The target is bacterial D-aminoacyl-tRNA deacylase.

Target sequence: MRLLIQRVTNATVTVDSERLGEISTGILALVGFGLEDTRDLPSSPVWKKMLDKVFHLRIFPDDEGRMNKSLVDITGDLMIISQFTLYADCKKGRRPSFTNACPPDVASFLFDTLLEDAHCQAPGHVATGRFGAMMELDFTNWGPVTIMLDSTTI

Starting nanobody (VHH), numbered sequentially along the chain: QVQLQESGGGLVQAGGSLRLTCALSERTDSFKSMGWFRQPPGKEREFVASLFTRTGRPHYTDSVKGRFTISRDNAENTLYLQMNSLKTEDTAVYYCAASLTYPLKRSEDYRYWGQGTQVTVSS

Predicted complex (target, then binder):
Amino acid sequence: MRLLIQRVTNATVTVDSERLGEISTGILALVGFGLEDTRDLPSSPVWKKMLDKVFHLRIFPDDEGRMNKSLVDITGDLMIISQFTLYADCKKGRRPSFTNACPPDVASFLFDTLLEDAHCQAPGHVATGRFGAMMELDFTNWGPVTIMLDSTTI
Amino acid sequence: QVQLQESGGGLVQAGGSLRLTCALSERTDSFKSMGWFRQPPGKEREFVASLFTRTGRPHYTDSVKGRFTISRDNAENTLYLQMNSLKTEDTAVYYCAASLTYPLKRSEDYRYWGQGTQVTVSS
């Protein structure tokens, strides 16, 4: 499981010219699942640890401009977007391979479970796009702040 | 066109029970989240209960936990709210809602709404 998180002032997701979601200050999280991610992943300690990092990493400034606040501390928003291309294999040629990405049925199950758990824990608004769709994301990365979280190294 | 219609409201004495029904124009499996909201007299609309249709996982506001039960029947295209041990503060217009995404408690995140059914709890 991979999360690429970005600190944002805003984010929107559009599919076929329809806006499906919008957030203000918070986190944009791109999520992908790998071949070793099974339907049992949500019951594992690492699943809870990955979500805990999204909510509790101190990447927001306090009143003195120091990075002492989490998403929870600021009551910030969360956008979660499915991104299987986080598992791109670029070792051969100029065309990425996605054979290391989780099969779509398992990935969809894990994504839906992640959304349910995120909605239960989130301090603010939670938004998402459409699994498997061509999506347009418009956002301002604030900082910038970009962090890769990998369940195999966390 | 998705249509939702509430029924089962009415006048009931405190301590009584009511079962609200929401008839949908589609199967409940067409949605990711379904819920009940209420608007008390002179107050803003507030969250009551929701469920995720995939898992059946329910969520409740604290004031109704242990008294209210949300459920669905996909074969009958129906969402339910069983309300037990009713209190005068439960008096409100009750709305059912559905979404193609995973909202929980925020009314702004639900796309489809019924017209509401009045519940009045007398002392």
């Amino acid at each position: 499981m991979r999360l690429l998180i970005q600190r944002v002032t805003n984010a929107t997701v559009t599919v076929d010219s329809e806006r499906l979601g919008e957030i203000s200050t918070g986190i944009l999280a791109l999520v992908g699942f790998g071949l070793e991610d099974t339907r049992d992943l949500p019951s594992s300690p690492v699943w809870k640890k990955m979500l805990d990092k999204v909510f509790h990493l101190r990447i927001f400034p306090d009143d003195e401009g120091r990075m002492n606040k989490s998403l929870v501390d600021i009551t910030g928003d969360l956008m979660i977007i499915s991104q299987f291309t986080l598992y791109a294999d670029c070792k051969k040629g100029r065309r990425p391979s996605f054979t290391n990405a989780c099969p779509p049925d398992v990935a969809s199950f894990l994504f839906d479970t992640l959304l349910e758990d995120a909605h239960c824990q989130a301090p603010g608004h939670v938004a998402t796009g459409r699994f498997g769709a061509m999506m347009e994301l418009d956002f301002t990365n604030w900082g910038p702040v970009t962090i890769m979280l990998d369940s195999t190294t966390i | 066109q998705v249509q939702l219609q509430e029924s089962g409201g009415g006048l009931v004495q405190a301590g009584g029970s009511l079962r609200l029904t929401c008839a949908l124009s589609e199967r409940t499996d067409s949605f990711k989240s379904m819920g009940w909201f209420r608007q008390p007299p002179g107050k803003e609309r507030e969250f009551v209960a929701s469920l995720f249709t995939r898992t059946g996982r329910p969520h409740y506001t604290d004031s109704v936990k242990g008294r209210f039960t949300i459920s669905r029947d996909n074969a009958e295209n129906t969402l339910y709210l069983q309300m037990n041990s009713l209190k005068t503060e439960d008096t409100a217009v009750y709305y059912c809602a559905a979404s193609l995404t995973y909202p929980l408690k925020r009314s702004e995140d639900y796309r489809y709404w019924g017209q509401g059914t009045q519940v009045t709890v007398s002392s």

All structures and binding effects described here are inferred by computation rather than observed in experiments.

## Variant 1: Ser30 to Arg

If the binder takes on Ser30 to Arg in CDR1, its predicted binding is impaired. Ser30 has no lasting contact with the target, and with the long, charged arginine the complex cannot be modelled reliably. The contacts do not explain the loss. The starting design remains the current lead.

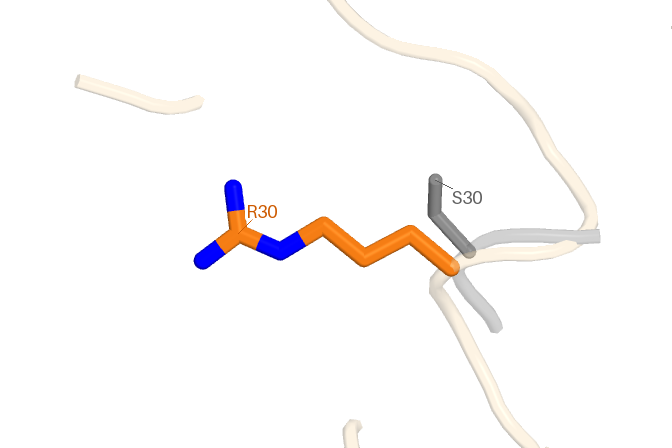
Ser30 to Arg, with no target residue near enough to draw; close-ups show the old side chain in gray, the new one in orange and target residues in blue. Each close-up shows one of several predicted models, with close polar atoms joined by dashes; the text counts only contacts that most of the models share.

## Variant 2: Tyr102 to Thr

Tyr102 to Thr, in CDR3, is probably a neutral change for predicted binding. The tyrosine hydrogen-bonds to target Asp112, rests against target Asp112 and Leu115, and forms a backbone hydrogen bond with target His119. Threonine keeps the Leu115 contact and the backbone bond, which suggests that the link to Asp112 is dispensable at this stage. The current lead keeps Tyr102.

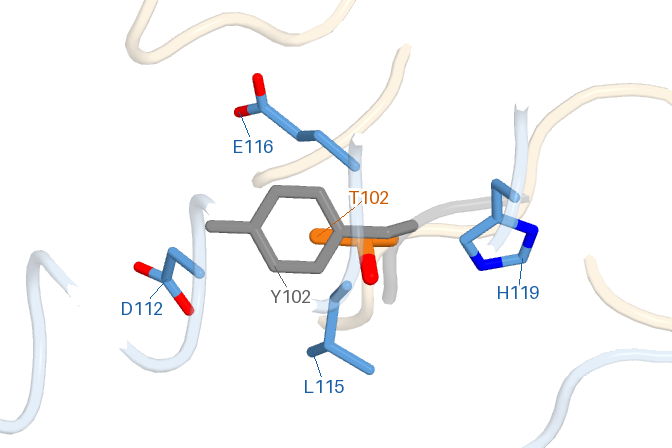
Tyr102 to Thr, with target Asp112, Leu115, Glu116 and His119.

## Variant 3: Thr101 to Asn, Arg111 to Lys

With Thr101 to Asn and Arg111 to Lys, both in CDR3, modelled binding rises. Thr101 has no stable partner, whereas asparagine brushes target Leu20, Thr128 and Gly129. Lysine gives up the arginine's faint contact with target Glu18. In CDR2, Phe52 gains packing against target His119, and Thr55 against target Glu116.

An amide could suit the backbone groups of a target loop, but neither edit is tested alone, so the gain belongs to the pair. This variant becomes the current lead.

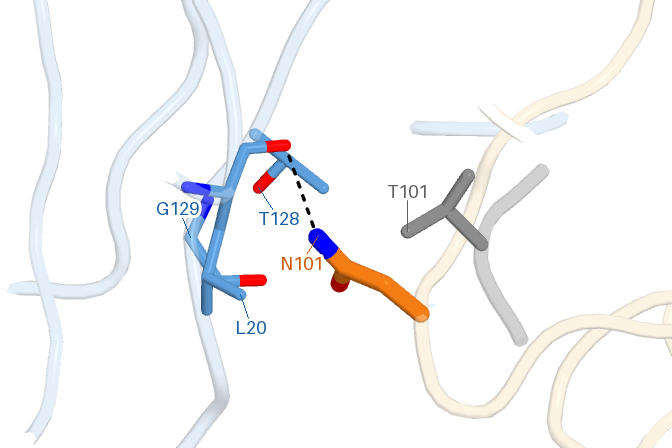
Thr101 to Asn, with target Leu20, Thr128 and Gly129.

## Variant 4: Arg54 to Lys

What Arg54 to Lys does is reduce predicted binding. This CDR2 arginine lies against Asp112 on the target's helix and forms a salt bridge with it. With lysine, no dependable binding pose emerges. Positive charge alone therefore seems insufficient, perhaps because arginine's flat guanidinium group reaches farther and offers more hydrogen bonds. Arg54 stays.

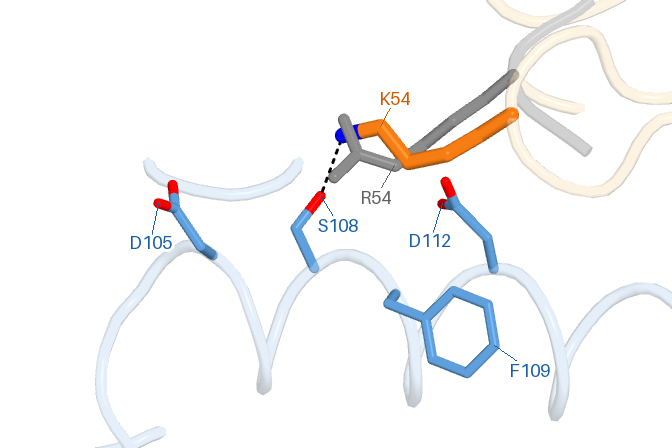
Arg54 to Lys, with target Asp105, Ser108, Phe109 and Asp112.

## Variant 5: Pro103 to Ala

Pro103 to Ala, in CDR3, seems to help binding in the model. Proline makes no persistent contact, and alanine only grazes target His119. The larger changes are nearby: binder Tyr102 leaves target Thr128 and settles against target Glu116 and His119, while binder Phe52 shifts from target His119 to Cys120. Removing proline's backbone constraint may let the loop fit the helix better. Ala103 joins the current lead.

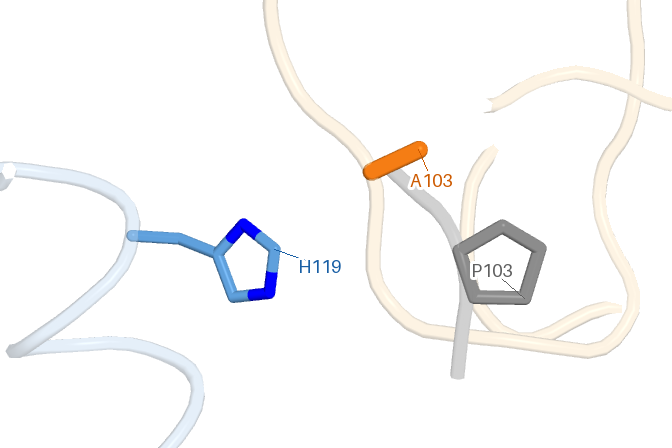
Pro103 to Ala, with target His119.

## Variant 6: Arg57 to Ser

Once Arg57 to Ser is introduced in CDR2, the predicted interaction persists at about the same strength. The arginine's salt bridge to target Asp117 disappears, and the short serine finds no replacement. That bridge may contribute little, as is common for ion pairs exposed to water. The current lead retains Arg57.

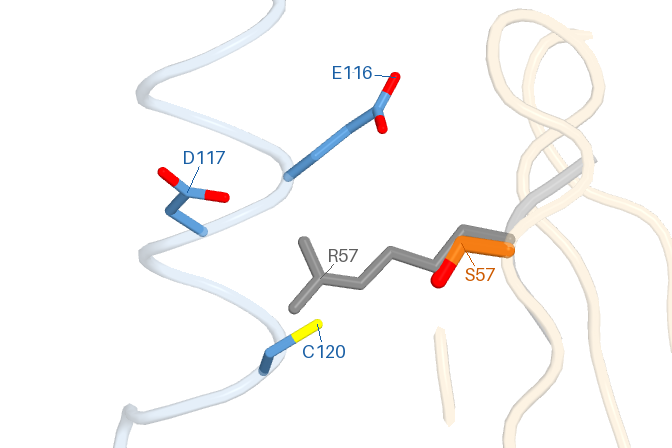
Arg57 to Ser, with target Glu116, Asp117 and Cys120.

## Variant 7: Arg106 to Tyr

If CDR3 takes on Arg106 to Tyr, computed binding is enhanced. Arginine lies against target His125, while tyrosine covers both Gly124 and His125 in that loop. Binder Phe52 also moves back from target Cys120 to His119. Glycine leaves its backbone accessible, so a flat ring plausibly fits this patch better than a flexible, charged chain. Tyr106 is carried forward.

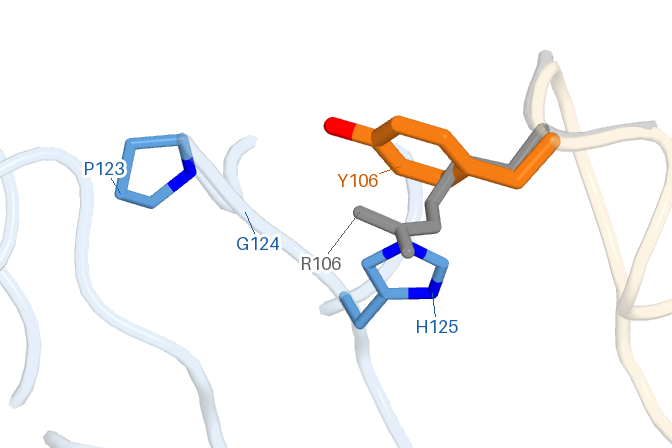
Arg106 to Tyr, with target Pro123, Gly124 and His125.

## Variant 8: Arg54 to Tyr, Tyr102 to Asn, Leu104 to Phe, Tyr106 to Ile

Arg54 to Tyr in CDR2, with Tyr102 to Asn, Leu104 to Phe and Tyr106 to Ile in CDR3, yields a much worse predicted binder. The variant cannot be placed on the target with confidence.

In the current lead, Arg54 now rests on target Asp112, hydrogen-bonds to target Thr113 and forms its salt bridge with target Glu116. Tyr102 lies along the same helix, Leu104 covers target His119 and Cys120, and Tyr106 covers the adjoining loop. Charge and shape change across much of the interface, so no single edit can be blamed. None is kept.

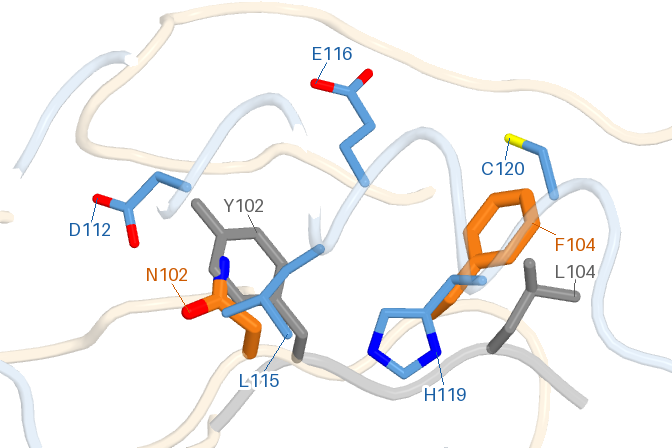
Tyr102 to Asn and Leu104 to Phe, with target Asp112, Leu115, Glu116, His119 and Cys120.

## Variant 9: Asp109 to Glu

With Asp109 to Glu in CDR3, modelled binding drops. Aspartate lightly touches target His125, and the longer glutamate skims target His119, His125 and Val126. The charge is the same and the extra contacts are marginal, so they do not clearly explain the decline. The current lead keeps Asp109.

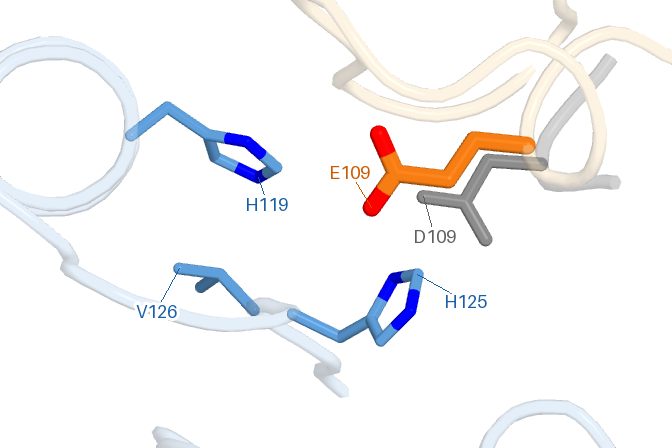
Asp109 to Glu, with target His119, His125 and Val126.

## Variant 10: Phe52 to Leu, Thr55 to Phe, Tyr106 to Gly, Glu108 to Thr

What Phe52 to Leu and Thr55 to Phe in CDR2 do, together with Tyr106 to Gly and Glu108 to Thr in CDR3, is sharply reduce predicted binding. No trustworthy pose remains.

In the current lead, Phe52 sits against target Glu116 and His119, and Thr55 hydrogen-bonds to that glutamate. Tyr106 and Glu108 both contact target His125, the latter with a hydrogen bond. The edits probably disturb both the helix and loop contacts, though their separate effects are unknown. All are discarded.

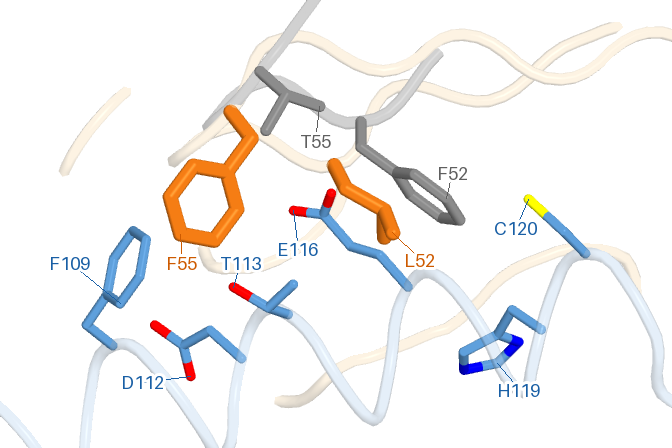
Thr55 to Phe and Phe52 to Leu, with target Phe109, Asp112, Thr113, Glu116, His119 and Cys120.

## Variant 11: Phe52 to Gln

Phe52 to Gln, in CDR2, seems to hurt binding severely in the model. The phenyl ring presses against target Glu116 and His119, and with glutamine the binder's placement becomes uncertain. Although these target residues are polar, their carbon chain and ring offer surfaces for packing. A broad, rigid, nonpolar side chain likely suits them better than a flexible amide. Phe52 stays.

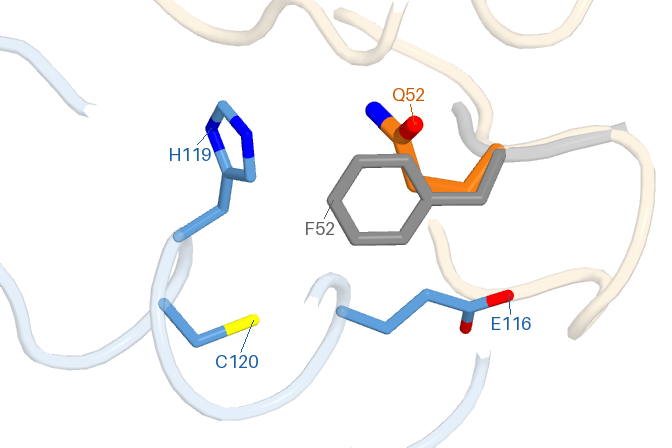
Phe52 to Gln, with the variant laid onto the earlier design's pose beside target Glu116, His119 and Cys120.

## Variant 12: Tyr106 to Gln

Once Tyr106 to Gln is introduced in CDR3, the predicted interaction weakens. Glutamine does not hold the tyrosine's contacts with target Gly124 and His125, and binder Phe52 loses its packing against target His119. Both arginine and glutamine fare worse than tyrosine here, which supports the inference that this loop favors a flat ring. The current lead is unchanged.

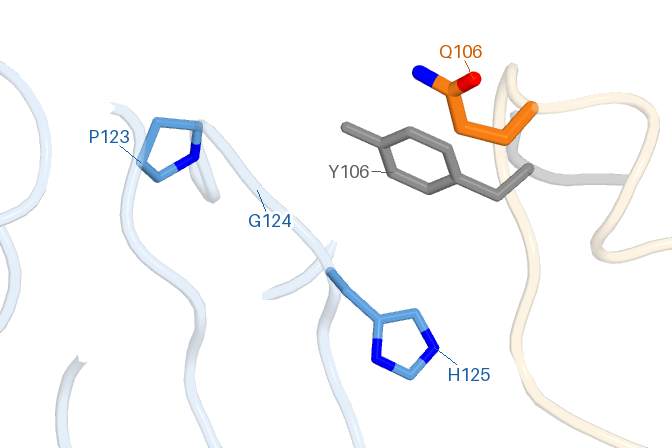
Tyr106 to Gln, with target Pro123, Gly124 and His125.

## Variant 13: Arg54 to Ser

If CDR2 takes on Arg54 to Ser, computed binding is greatly impaired. Serine hydrogen-bonds to target Asp112 but loses the arginine's packing there, its hydrogen bond to target Thr113 and its salt bridge to target Glu116.

The interface also rearranges. Binder Phe52, Thr55 and Arg57 pick up target Leu115, Asp112 and Glu116, respectively, while Arg57 leaves target Cys120 and binder Tyr102 leaves target Glu116 and His119. Taken with the lysine result, this suggests that arginine's reach and bonding geometry hold the binder in register. Arg54 is retained.

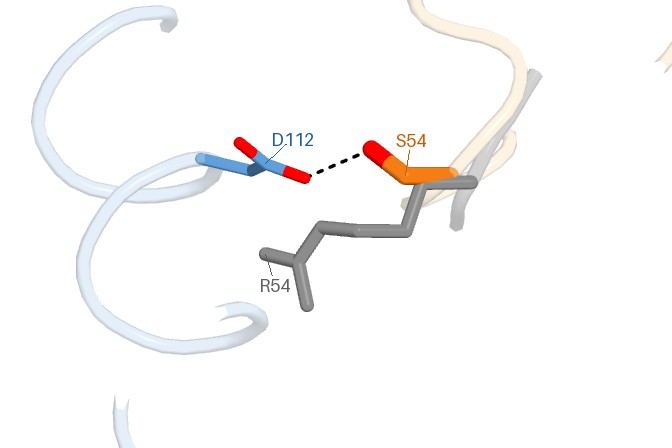
Arg54 to Ser, with the old binder laid onto the new pose beside target Asp112.

## Variant 14: Tyr102 to Trp

Tyr102 to Trp, in CDR3, gives a far worse predicted binder. Tryptophan still lies against target Asp112, Leu115, Glu116 and His119, but lacks the hydrogen bond to Asp112. Threonine lost that bond at no clear cost in the starting design, so its absence may not be the whole explanation. The larger ring may fit poorly, or the bond may matter more in the current lead. Tyr102 stays.

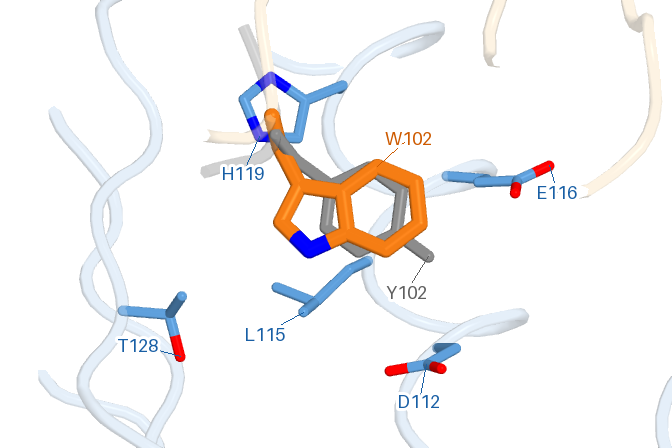
Tyr102 to Trp, with target Asp112, Leu115, Glu116, His119 and Thr128.

## Variant 15: Thr53 to Val, Ser99 to Ile, Leu100 to Arg, Lys111 to Arg

With Thr53 to Val in CDR2 and Ser99 to Ile, Leu100 to Arg and Lys111 to Arg in CDR3, modelled binding rises. Binder positions 53, 99 and 100 have no sustained target contact before or after. The restored Arg111 just reaches target Glu18, and binder Phe52 adds packing against target Cys120.

These small contact changes explain little. The edits may shape the binder's loops indirectly, but none can be credited alone. All four enter the current lead.

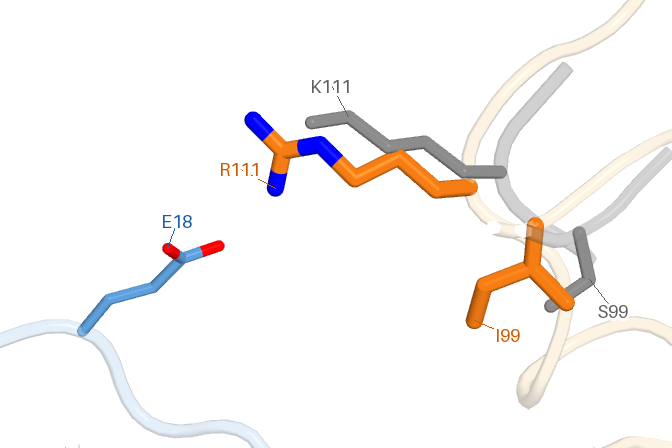
Lys111 to Arg and Ser99 to Ile, with target Glu18.

## Variant 16: Arg54 to His, Arg57 to Glu, Ala103 to Lys, Tyr106 to Phe

What Arg54 to His and Arg57 to Glu in CDR2 do, alongside Ala103 to Lys and Tyr106 to Phe in CDR3, is greatly reduce predicted binding. The complex no longer has a convincing pose.

The edits remove the arginines that pair with target Glu116 and Asp117, and put a negative charge where it could be repelled. Lysine adds bulk where alanine grazes target His119, while phenylalanine keeps the ring that covers target Gly124 and His125. Losing Arg54 is a plausible cause, but no edit is isolated here. The current lead stands.

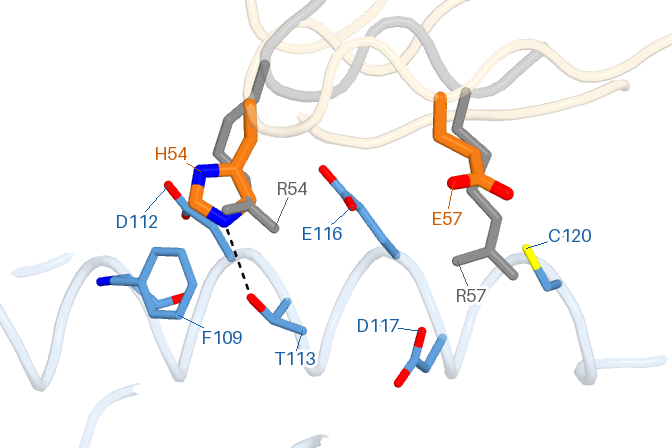
Arg54 to His and Arg57 to Glu, with target Phe109, Asp112, Thr113, Glu116, Asp117 and Cys120.

## Variant 17: Ser107 to Ala

Ser107 to Ala, in CDR3, seems not to matter for predicted binding. Neither side chain engages the target steadily, so the hydroxyl appears to add little. The current lead keeps Ser107.

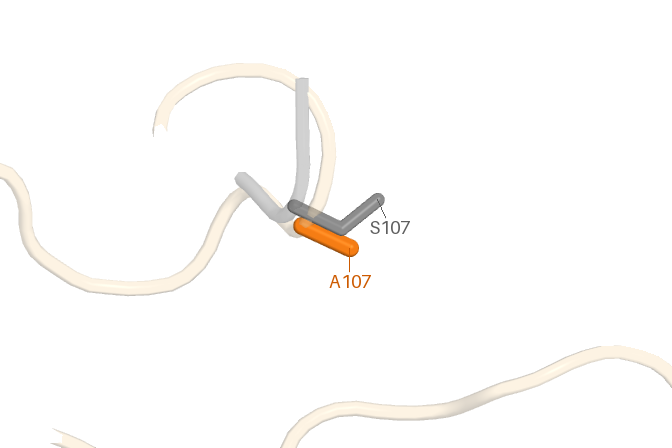
Ser107 to Ala, with no target residue near enough to draw.

## What the predictions favor

The best design is variant 15, which has a confidently modelled interface and is predicted to bind far better than the start. It carries Thr53 to Val, Ser99 to Ile, Leu100 to Arg, Thr101 to Asn, Pro103 to Ala and Arg106 to Tyr.

Final sequence: QVQLQESGGGLVQAGGSLRLTCALSERTDSFKSMGWFRQPPGKEREFVASLFVRTGRPHYTDSVKGRFTISRDNAENTLYLQMNSLKTEDTAVYYCAAIRNYALKYSEDYRYWGQGTQVTVSS

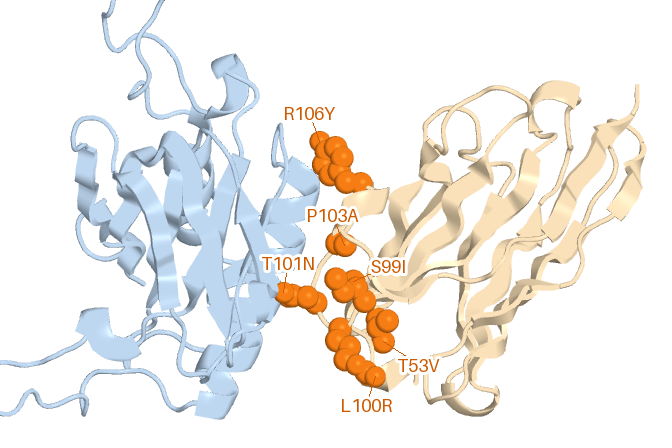
The whole final complex, with the target in pale blue, the binder in pale orange and the side chains that differ from the start as orange spheres.

Along the target's helix, from Asp112 to Cys120, the predictions favor arginine at binder position 54 to engage the acidic face, and a nonpolar ring at 52 against target Glu116, His119 and Cys120. Tyrosine fits at 102, where threonine is also tolerated in the starting design, and alanine is preferred to proline at 103. Binder Lys32 pairs with target Asp112, Thr55 hydrogen-bonds to target Glu116 and Leu104 covers target His119 and Cys120, though none of these is tested alone. The salt bridge from binder Arg57 appears optional.

At the neighboring target loop, the predictions favor tyrosine at binder position 106, lying over target Gly124 and His125. Binder Glu108 rests against that histidine, the short Asp109 hydrogen-bonds to it, and binder Asn101 bonds to the backbone of target Thr128.

The predictions argue against lysine or serine at binder position 54, glutamine at 52 or 106, tryptophan at 102, glutamate at 109 and arginine at 30. They also disfavor replacing several of the main contact residues at once.